Ranking minibinder variants against SirA

The target is the sporulation inhibitor of replication protein SirA, from Bacillaceae.

Target sequence: MERHYYTYLIEEEFASHYFGRESVMFKLFYDYHWTSPDQKSQLAAKQIEFITKPIPAAHIHKRMKMNLCREDYTQVDYVYRLIVPKGSASFIIKDRHIEILAKGPFDAETVFFEVLRKVSPCFLAMDFNMKRYGWLNPVKERNFV

Starting binder sequence: MIPPLLSEEEVEKLEEIFKTPEGRREFLKALLFMPSEERDELAQRIENNKRGAELFQEFLRKV

A model of the two together, with the target as the first chain:
Amino acid sequence: MERHYYTYLIEEEFASHYFGRESVMFKLFYDYHWTSPDQKSQLAAKQIEFITKPIPAAHIHKRMKMNLCREDYTQVDYVYRLIVPKGSASFIIKDRHIEILAKGPFDAETVFFEVLRKVSPCFLAMDFNMKRYGWLNPVKERNFV
Amino acid sequence: MIPPLLSEEEVEKLEEIFKTPEGRREFLKALLFMPSEERDELAQRIENNKRGAELFQEFLRKV
């Protein structure tokens, strides 16, 4: 019942004009994740850098404080932790991705995903263990008409 | 099945593509979205050509 998400901010071109090609991007991240550090592909590293943006940590911290003002959470440096009945989640800010670790039958991580949706429509969340991925902002909400 | 070696013409095309930032970025994108079988074949052809491999390493440094 544990979930571990790697969440990247995808460049607008690849989030918009390449919508429907998420499996290609997921395979890139998946293969890179499971490759040992001394064996990681230089090409794959360049491709990840090409399609992603740095995490806007300051903006995320600001949104976290606004959106979690009524929640019982803790924050130490770049780590946020939320504990609720039947669930818990941790939110860890890195330079180019965010790690979200969640436990329990209740989806405590949803609060964190809601914060990220308010920061940008281009976050792609990936669970490499379960081979699952998805945009935090659904296709319908990503229609820019 | 053994993929054909890079021709001199193909090496010249790679060199031309790699001259500009835009050419390098487009090649990086093409490799990403290329079918995996086609990508693997191209990679093997490049690595089996000394000049091709040199150009590709320089491309990776510049992109």

Every structure and binding outcome here comes from a computed prediction of the interface, not from measurement.

1. What does Leu5Pro do in the binder's N-terminal loop? Result: It ranks far better than the start and becomes the current lead. Neither leucine nor proline has a lasting contact with SirA. Proline may help by restricting the loop's backbone, but the contacts do not explain the gain.

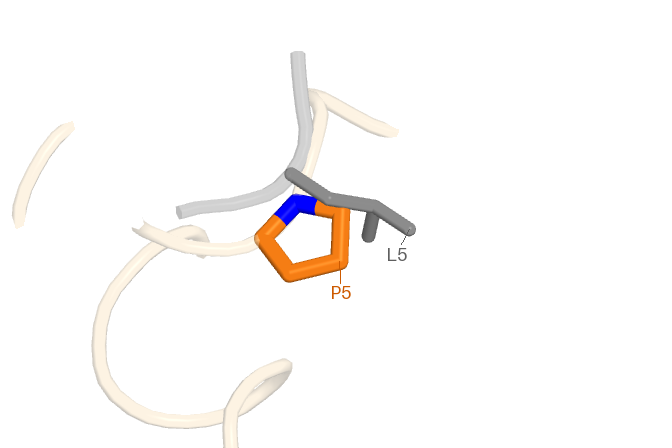
Binder mutation Leu5Pro, with the old side chain gray and the new one orange; target residues, blue in these close-ups, are too distant to appear here. Each close-up shows one of several predicted models, with close polar atoms joined by dashes; the text counts only contacts that most of the models share.

2. How does Arg25Ala/Gln57Ala fare, shortening side chains in helices 2 and 4? Result: The calculation strongly disfavors it. In the current lead, Arg25 rests against target Phe50 and Gln57 grazes target Gln42, whereas the variant cannot be placed reliably. Losing arginine's long chain beside the aromatic ring is a plausible cause, though this round does not separate the two mutations.

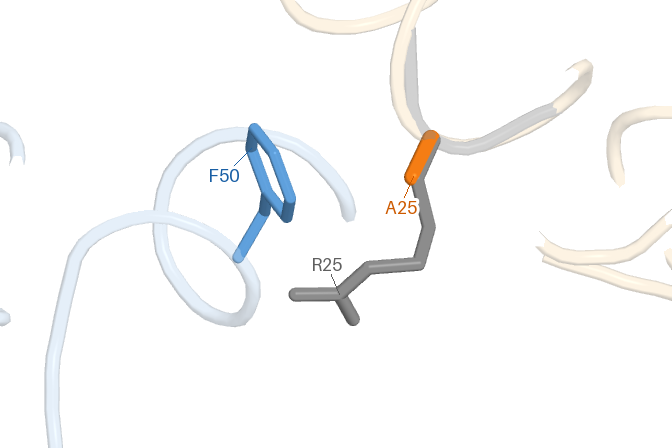
Arg25Ala beside target Phe50, with the variant overlaid on the earlier design's pose.

3. What happens with Phe18Val, a smaller hydrophobic residue in helix 1? Result: It is predicted to boost binding and joins Pro5 in the current lead. Neither side chain consistently touches SirA, so any effect is presumably indirect, perhaps through the packing of the binder's own helices.

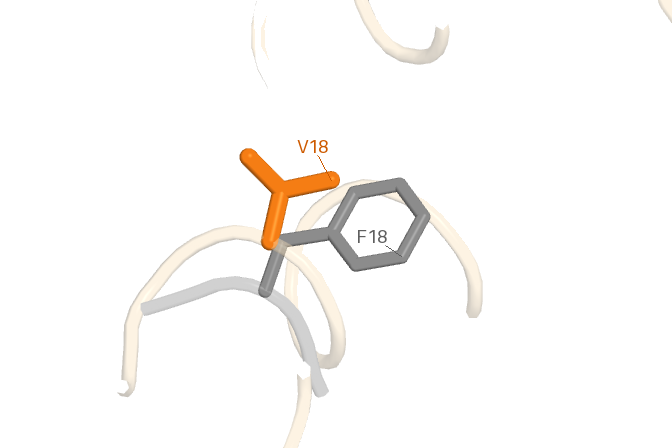
Phe18Val, with no target residue near enough to draw.

4. Does reversing a charge in helix 3 with Glu47Lys matter? Result: The variant ranks far worse and is dropped. Neither residue engages SirA, yet binder Leu32 loses target Val24 and Leu28, and binder Phe33 trades its packing against target Arg21 for His17. The reversal may shift how helix 2 sits from a distance.

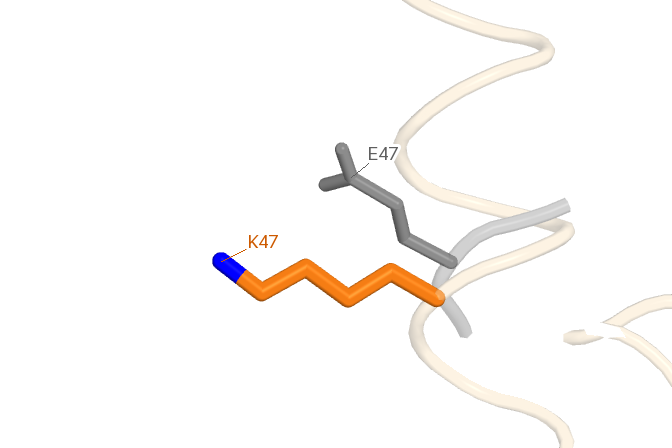
Glu47Lys, with no target residue within drawing range.

5. What comes of Pro3Asp in the N-terminal loop? Result: It is predicted to be neutral, and Pro3 stays. The position has no persistent target contact before or after, which may be why it tolerates a negative charge.

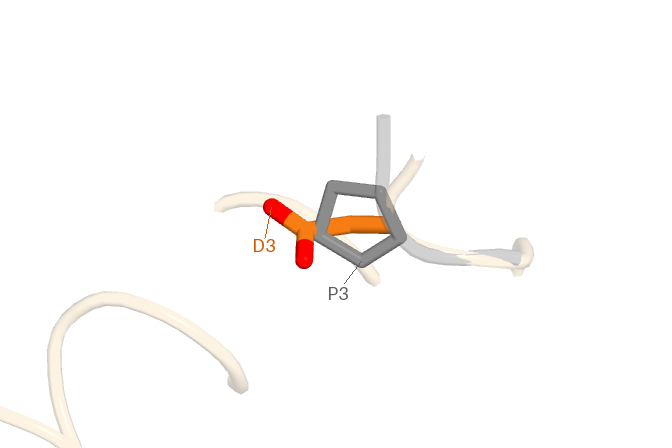
Pro3Asp, with no target residue close enough to show.

6. How does helix 2 respond to Phe33Gln? Result: Predicted binding diminishes sharply, so the current lead keeps Phe33. Its ring lies against target Phe14, Tyr18, Arg21 and Val24, while glutamine instead hydrogen-bonds to target His17. Binder Leu32 also leaves target Val24 and Leu28 for Tyr18. A polar bond appears to be poor compensation for broad packing on this largely hydrophobic patch.

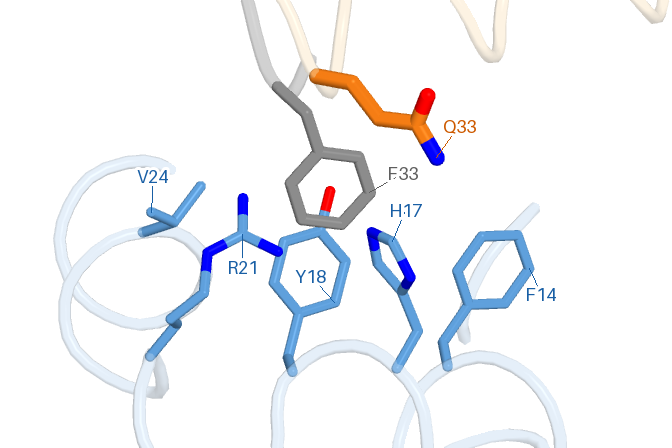
Phe33Gln with target Phe14, His17, Tyr18, Arg21 and Val24.

7. Where does Leu60Gln, in helix 4, rank? Result: It ranks far worse than the current lead and is set aside. Leucine nestles against target Gln42 and Leu43, but with glutamine the model finds no dependable binding arrangement. The two side chains are similar in size, which suggests that nonpolar character is what counts here.

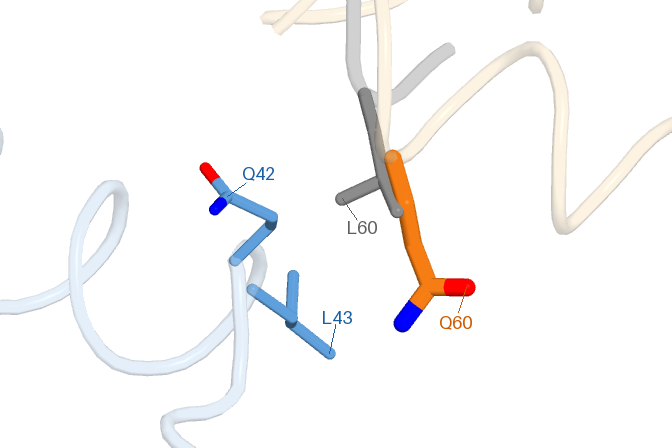
Leu60Gln with target Gln42 and Leu43.

8. What is the effect of Phe56Tyr/Phe59Arg, also in helix 4? Result: The pair is predicted to be highly deleterious and is not kept. Both phenylalanines only brush target Leu43, and the variant's position on SirA is uncertain. Adding a hydroxyl and a charge might disturb this nonpolar edge or the binder's own core; neither mutation can be blamed individually.

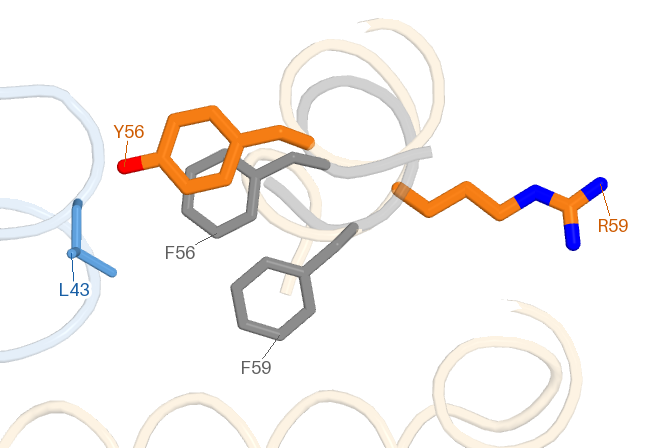
Phe56Tyr/Phe59Arg near target Leu43, superimposed on the earlier design's pose.

9. What follows from Leu31Ala in helix 2? Result: It is heavily disfavored by the calculation, and Leu31 remains. Leucine presses against target Leu43, whereas alanine only skims that residue and target Gln47. Binder Leu28 also loses its packing with target Lys46 and Gln47, and binder Leu32 loses Gln47. The bulk of Leu31 seems to help seat this whole stretch of helix.

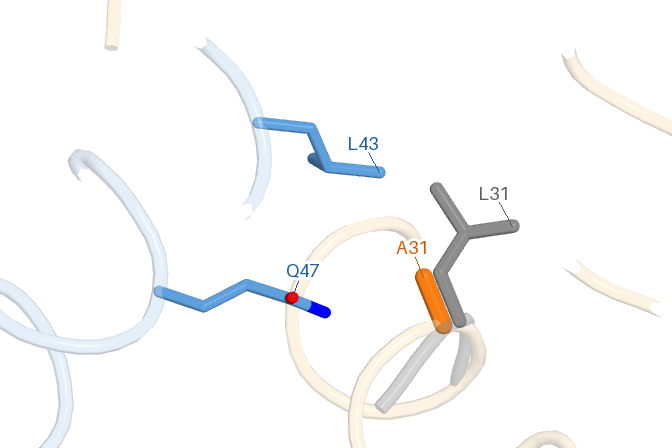
Leu31Ala with target Leu43 and Gln47.

10. How does Ser36Glu/Ala43Leu, in helix 3, compare? Result: It ranks better, and both mutations enter the current lead. Neither original residue holds a contact with SirA. Now Glu36 forms a salt bridge with target Lys27, binder Leu43 meets the target's own Leu43, and binder Phe33 gains a backbone hydrogen bond to target Arg21. Charge pairing and added hydrophobic contact could both contribute, but their shares are unknown.

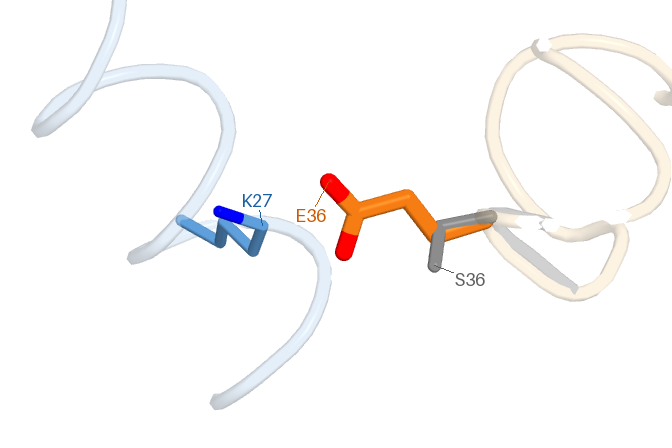
Ser36Glu with target Lys27.

11. What does the calculation make of Leu60Arg in helix 4? Result: It is predicted to diminish binding greatly and is discarded. In the current lead, Leu60 lies against target Gln42 and Leu43 and makes a backbone hydrogen bond to target Lys46. The arginine variant has no trustworthy placement. Together with glutamine in round 7, this points to a site that suits a hydrophobic side chain.

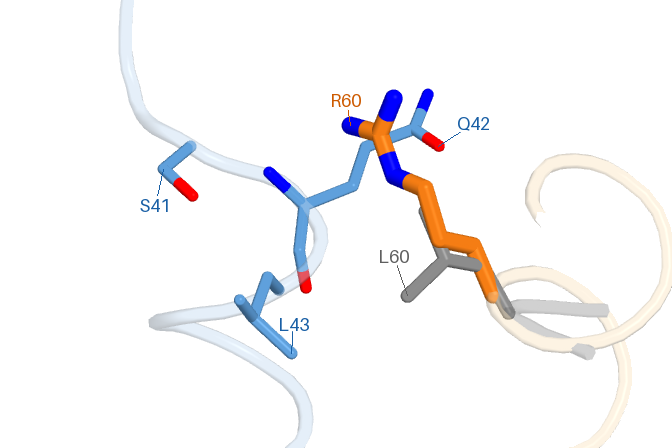
Leu60Arg overlaid on the earlier design's pose, with target Ser41, Gln42 and Leu43.

12. Does Arg25Ile, in helix 2, change the ranking? Result: The variant ranks worse, so Arg25 stays. Isoleucine still reaches target Phe50, but binder Leu28 loses its backbone hydrogen bond to target Gln47. Binder Lys29 and Leu32 lose target Phe14 and Val24, respectively, while binder Phe33 picks up target His17. The shorter, branched side chain may preserve the local contact while unsettling the rest of the helix.

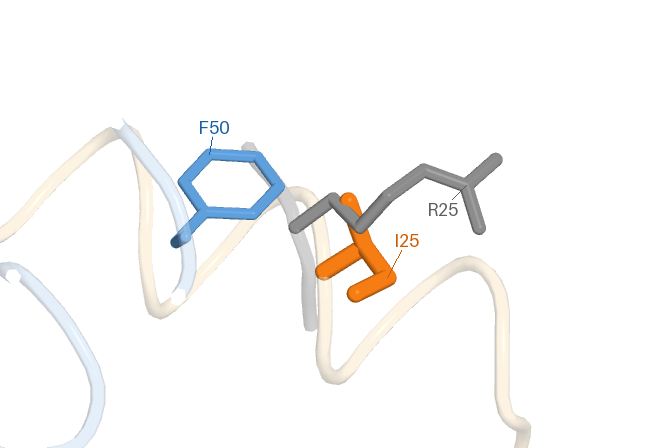
Arg25Ile with target Phe50.

13. What about Arg61Lys, near the end of helix 4? Result: The ranking is essentially unchanged, and Arg61 is retained. Arginine just grazes target Lys46, and lysine makes similarly faint contact with target Gln42 and Lys46. Keeping the charge at a peripheral position probably alters little.

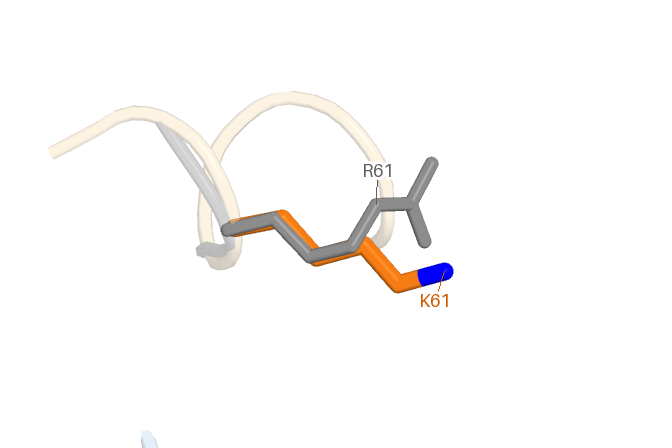
Arg61Lys, with no target residue near enough to be drawn.

14. What happens when Val18Phe restores the starting residue in helix 1? Result: It is predicted to be neutral, and the current lead keeps Val18. Again, neither residue has a stable contact with SirA. Valine's advantage in round 3 may depend on the surrounding sequence, which now includes Glu36 and Leu43, but the contacts leave the difference unexplained.

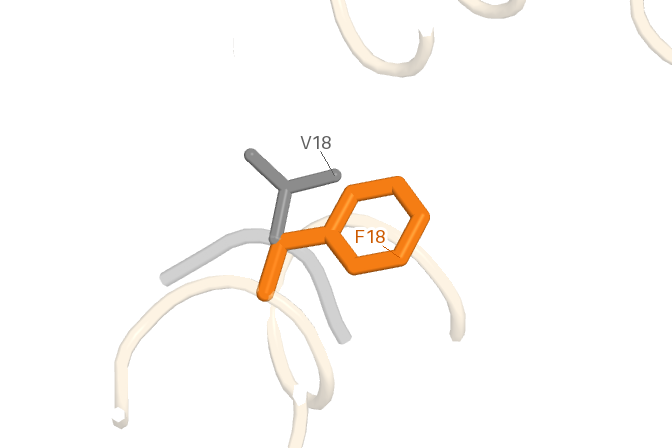
Val18Phe, with the target too distant to show.

15. How does Lys50Arg fare in helix 4? Result: It ranks about level with the current lead and is not carried forward. Both side chains are positively charged and neither settles against SirA, consistent with an exchange that the interface hardly senses.

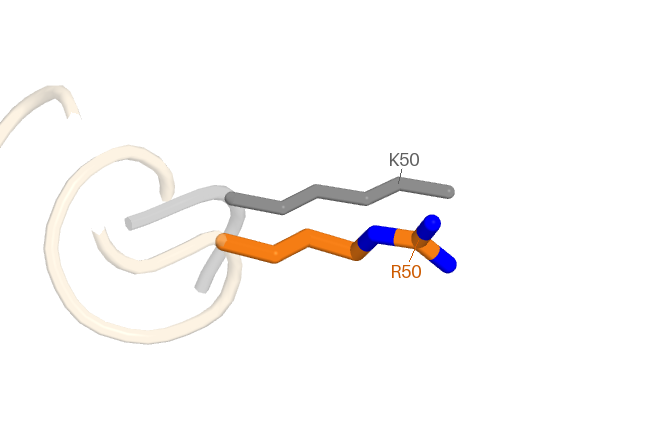
Lys50Arg, with no target residue in drawing range.

16. What does Leu32Asn do in helix 2? Result: The calculation strongly disfavors it, and Leu32 stays. Leucine contacts target Val24, Leu28 and Gln47. Asparagine keeps Gln47 but otherwise turns to target Phe14 and a backbone hydrogen bond with target Tyr18. Although binder Phe33 and Glu36 add some packing, binder Leu28, Lys29 and Leu31 all lose interactions. A small polar amide is probably a poor match for the nonpolar surface that leucine covers.

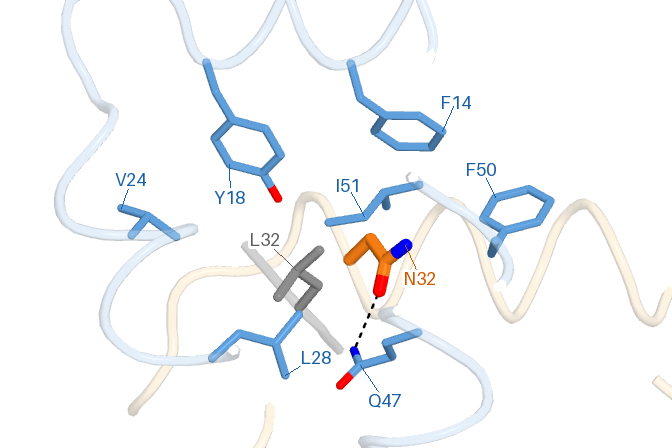
Leu32Asn among target Phe14, Tyr18, Val24, Leu28, Gln47, Phe50 and Ile51.

17. Where does Phe33Leu, an aliphatic replacement in helix 2, rank? Result: It ranks worse and is passed over. Leucine lies against target His17 instead of Phe14, Tyr18, Arg21 and Val24, and the backbone hydrogen bond to Arg21 disappears. Binder Leu32 shifts from target Val24 to Phe14. Hydrophobicity alone apparently cannot replace the ring's reach and flat shape.

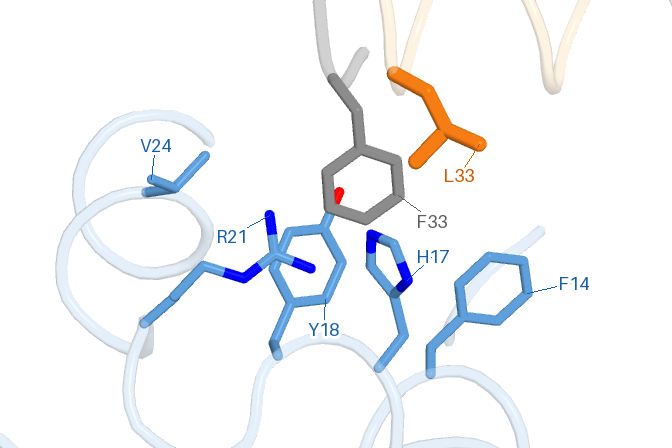
Phe33Leu with target Phe14, His17, Tyr18, Arg21 and Val24.

18. And Phe33Ile, with leucine's isomer at the same position? Result: A large drop in binding is predicted, leaving the current lead unchanged. In place of the ring's broad contact, isoleucine merely brushes target His17 and Tyr18, and binder Leu32 loses both target Val24 and Leu28. Branching next to the backbone may fit this site, and the helix, less well than leucine's shape does.

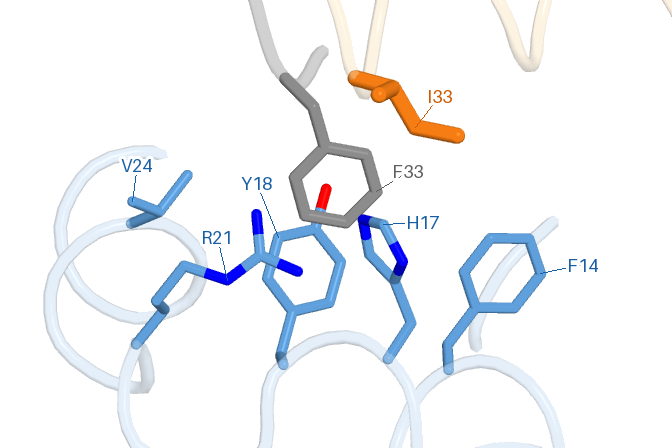
Phe33Ile with target Phe14, His17, Tyr18, Arg21 and Val24.

19. What comes of Phe33His/Gln57Phe, in helices 2 and 4? Result: The pair is predicted to be deleterious and is not adopted. Histidine sits against target Phe14, His17 and Tyr18 and hydrogen-bonds to Tyr18, but lacks phenylalanine's contacts with target Arg21 and Val24. Binder Leu32 again loses target Val24 and Leu28, and Phe57 gives up glutamine's light touch on target Gln42. The smaller, more polar ring at position 33 may be only a partial substitute, though its effect cannot be separated from that of Gln57Phe.

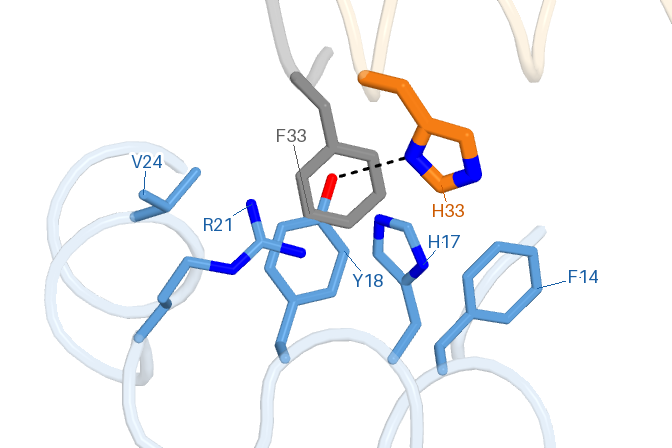
Phe33His with target Phe14, His17, Tyr18, Arg21 and Val24.

The best design overall is the one from round 10, carrying Leu5Pro/Phe18Val/Ser36Glu/Ala43Leu. It ranks far better than the start, and its interface is modelled with confidence.

Final binder sequence: MIPPPLSEEEVEKLEEIVKTPEGRREFLKALLFMPEEERDELLQRIENNKRGAELFQEFLRKV

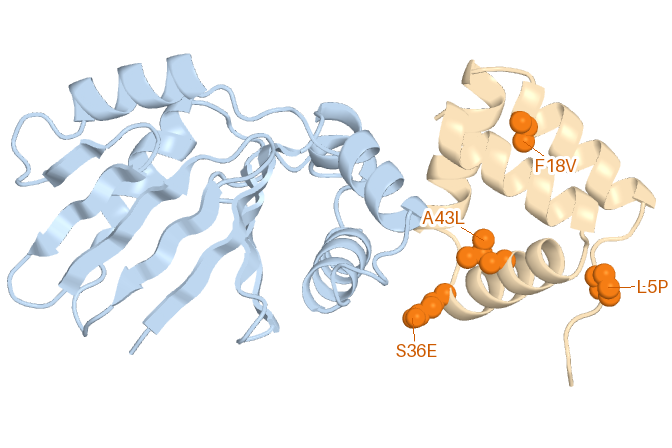
The final complex, with SirA pale blue, the binder pale orange and the side chains that differ from the start as orange spheres.

Against SirA, the predictions favor a largely hydrophobic face on binder helix 2. Phenylalanine is preferred at position 33, where it spans target Phe14, Tyr18, Arg21 and Val24. Leucine suits position 32, against target Val24, Leu28 and Gln47, and position 31, against target Leu43. Arginine at position 25, beside target Phe50, is favored over isoleucine. Binder Leu28 covers target Lys46, Gln47 and Phe50, while binder Lys29 pairs with target Glu13 and lies against nearby aromatic rings, though neither position is tested by mutation.

Beyond that helix, the calculation favors nonpolar side chains around target Leu43, supplied by binder Leu43, Phe56 and Leu60, with binder Val63 alongside at target Lys46. Binder Glu36, opposite target Lys27, is favored in combination with Ala43Leu. Away from the interface, binder Pro5 brings a large predicted benefit, while the case for Val18 is mixed.

The predictions argue against polar replacements at binder positions 32, 33 and 60, aliphatic substitutes for Phe33, shrinking Leu31, and making Phe56 and Phe59 more polar together. They also disfavor reversing the charge of binder Glu47, even though it has no lasting contact with SirA. In these models, a new hydrogen bond at position 32 or 33 does not make up for lost hydrophobic packing.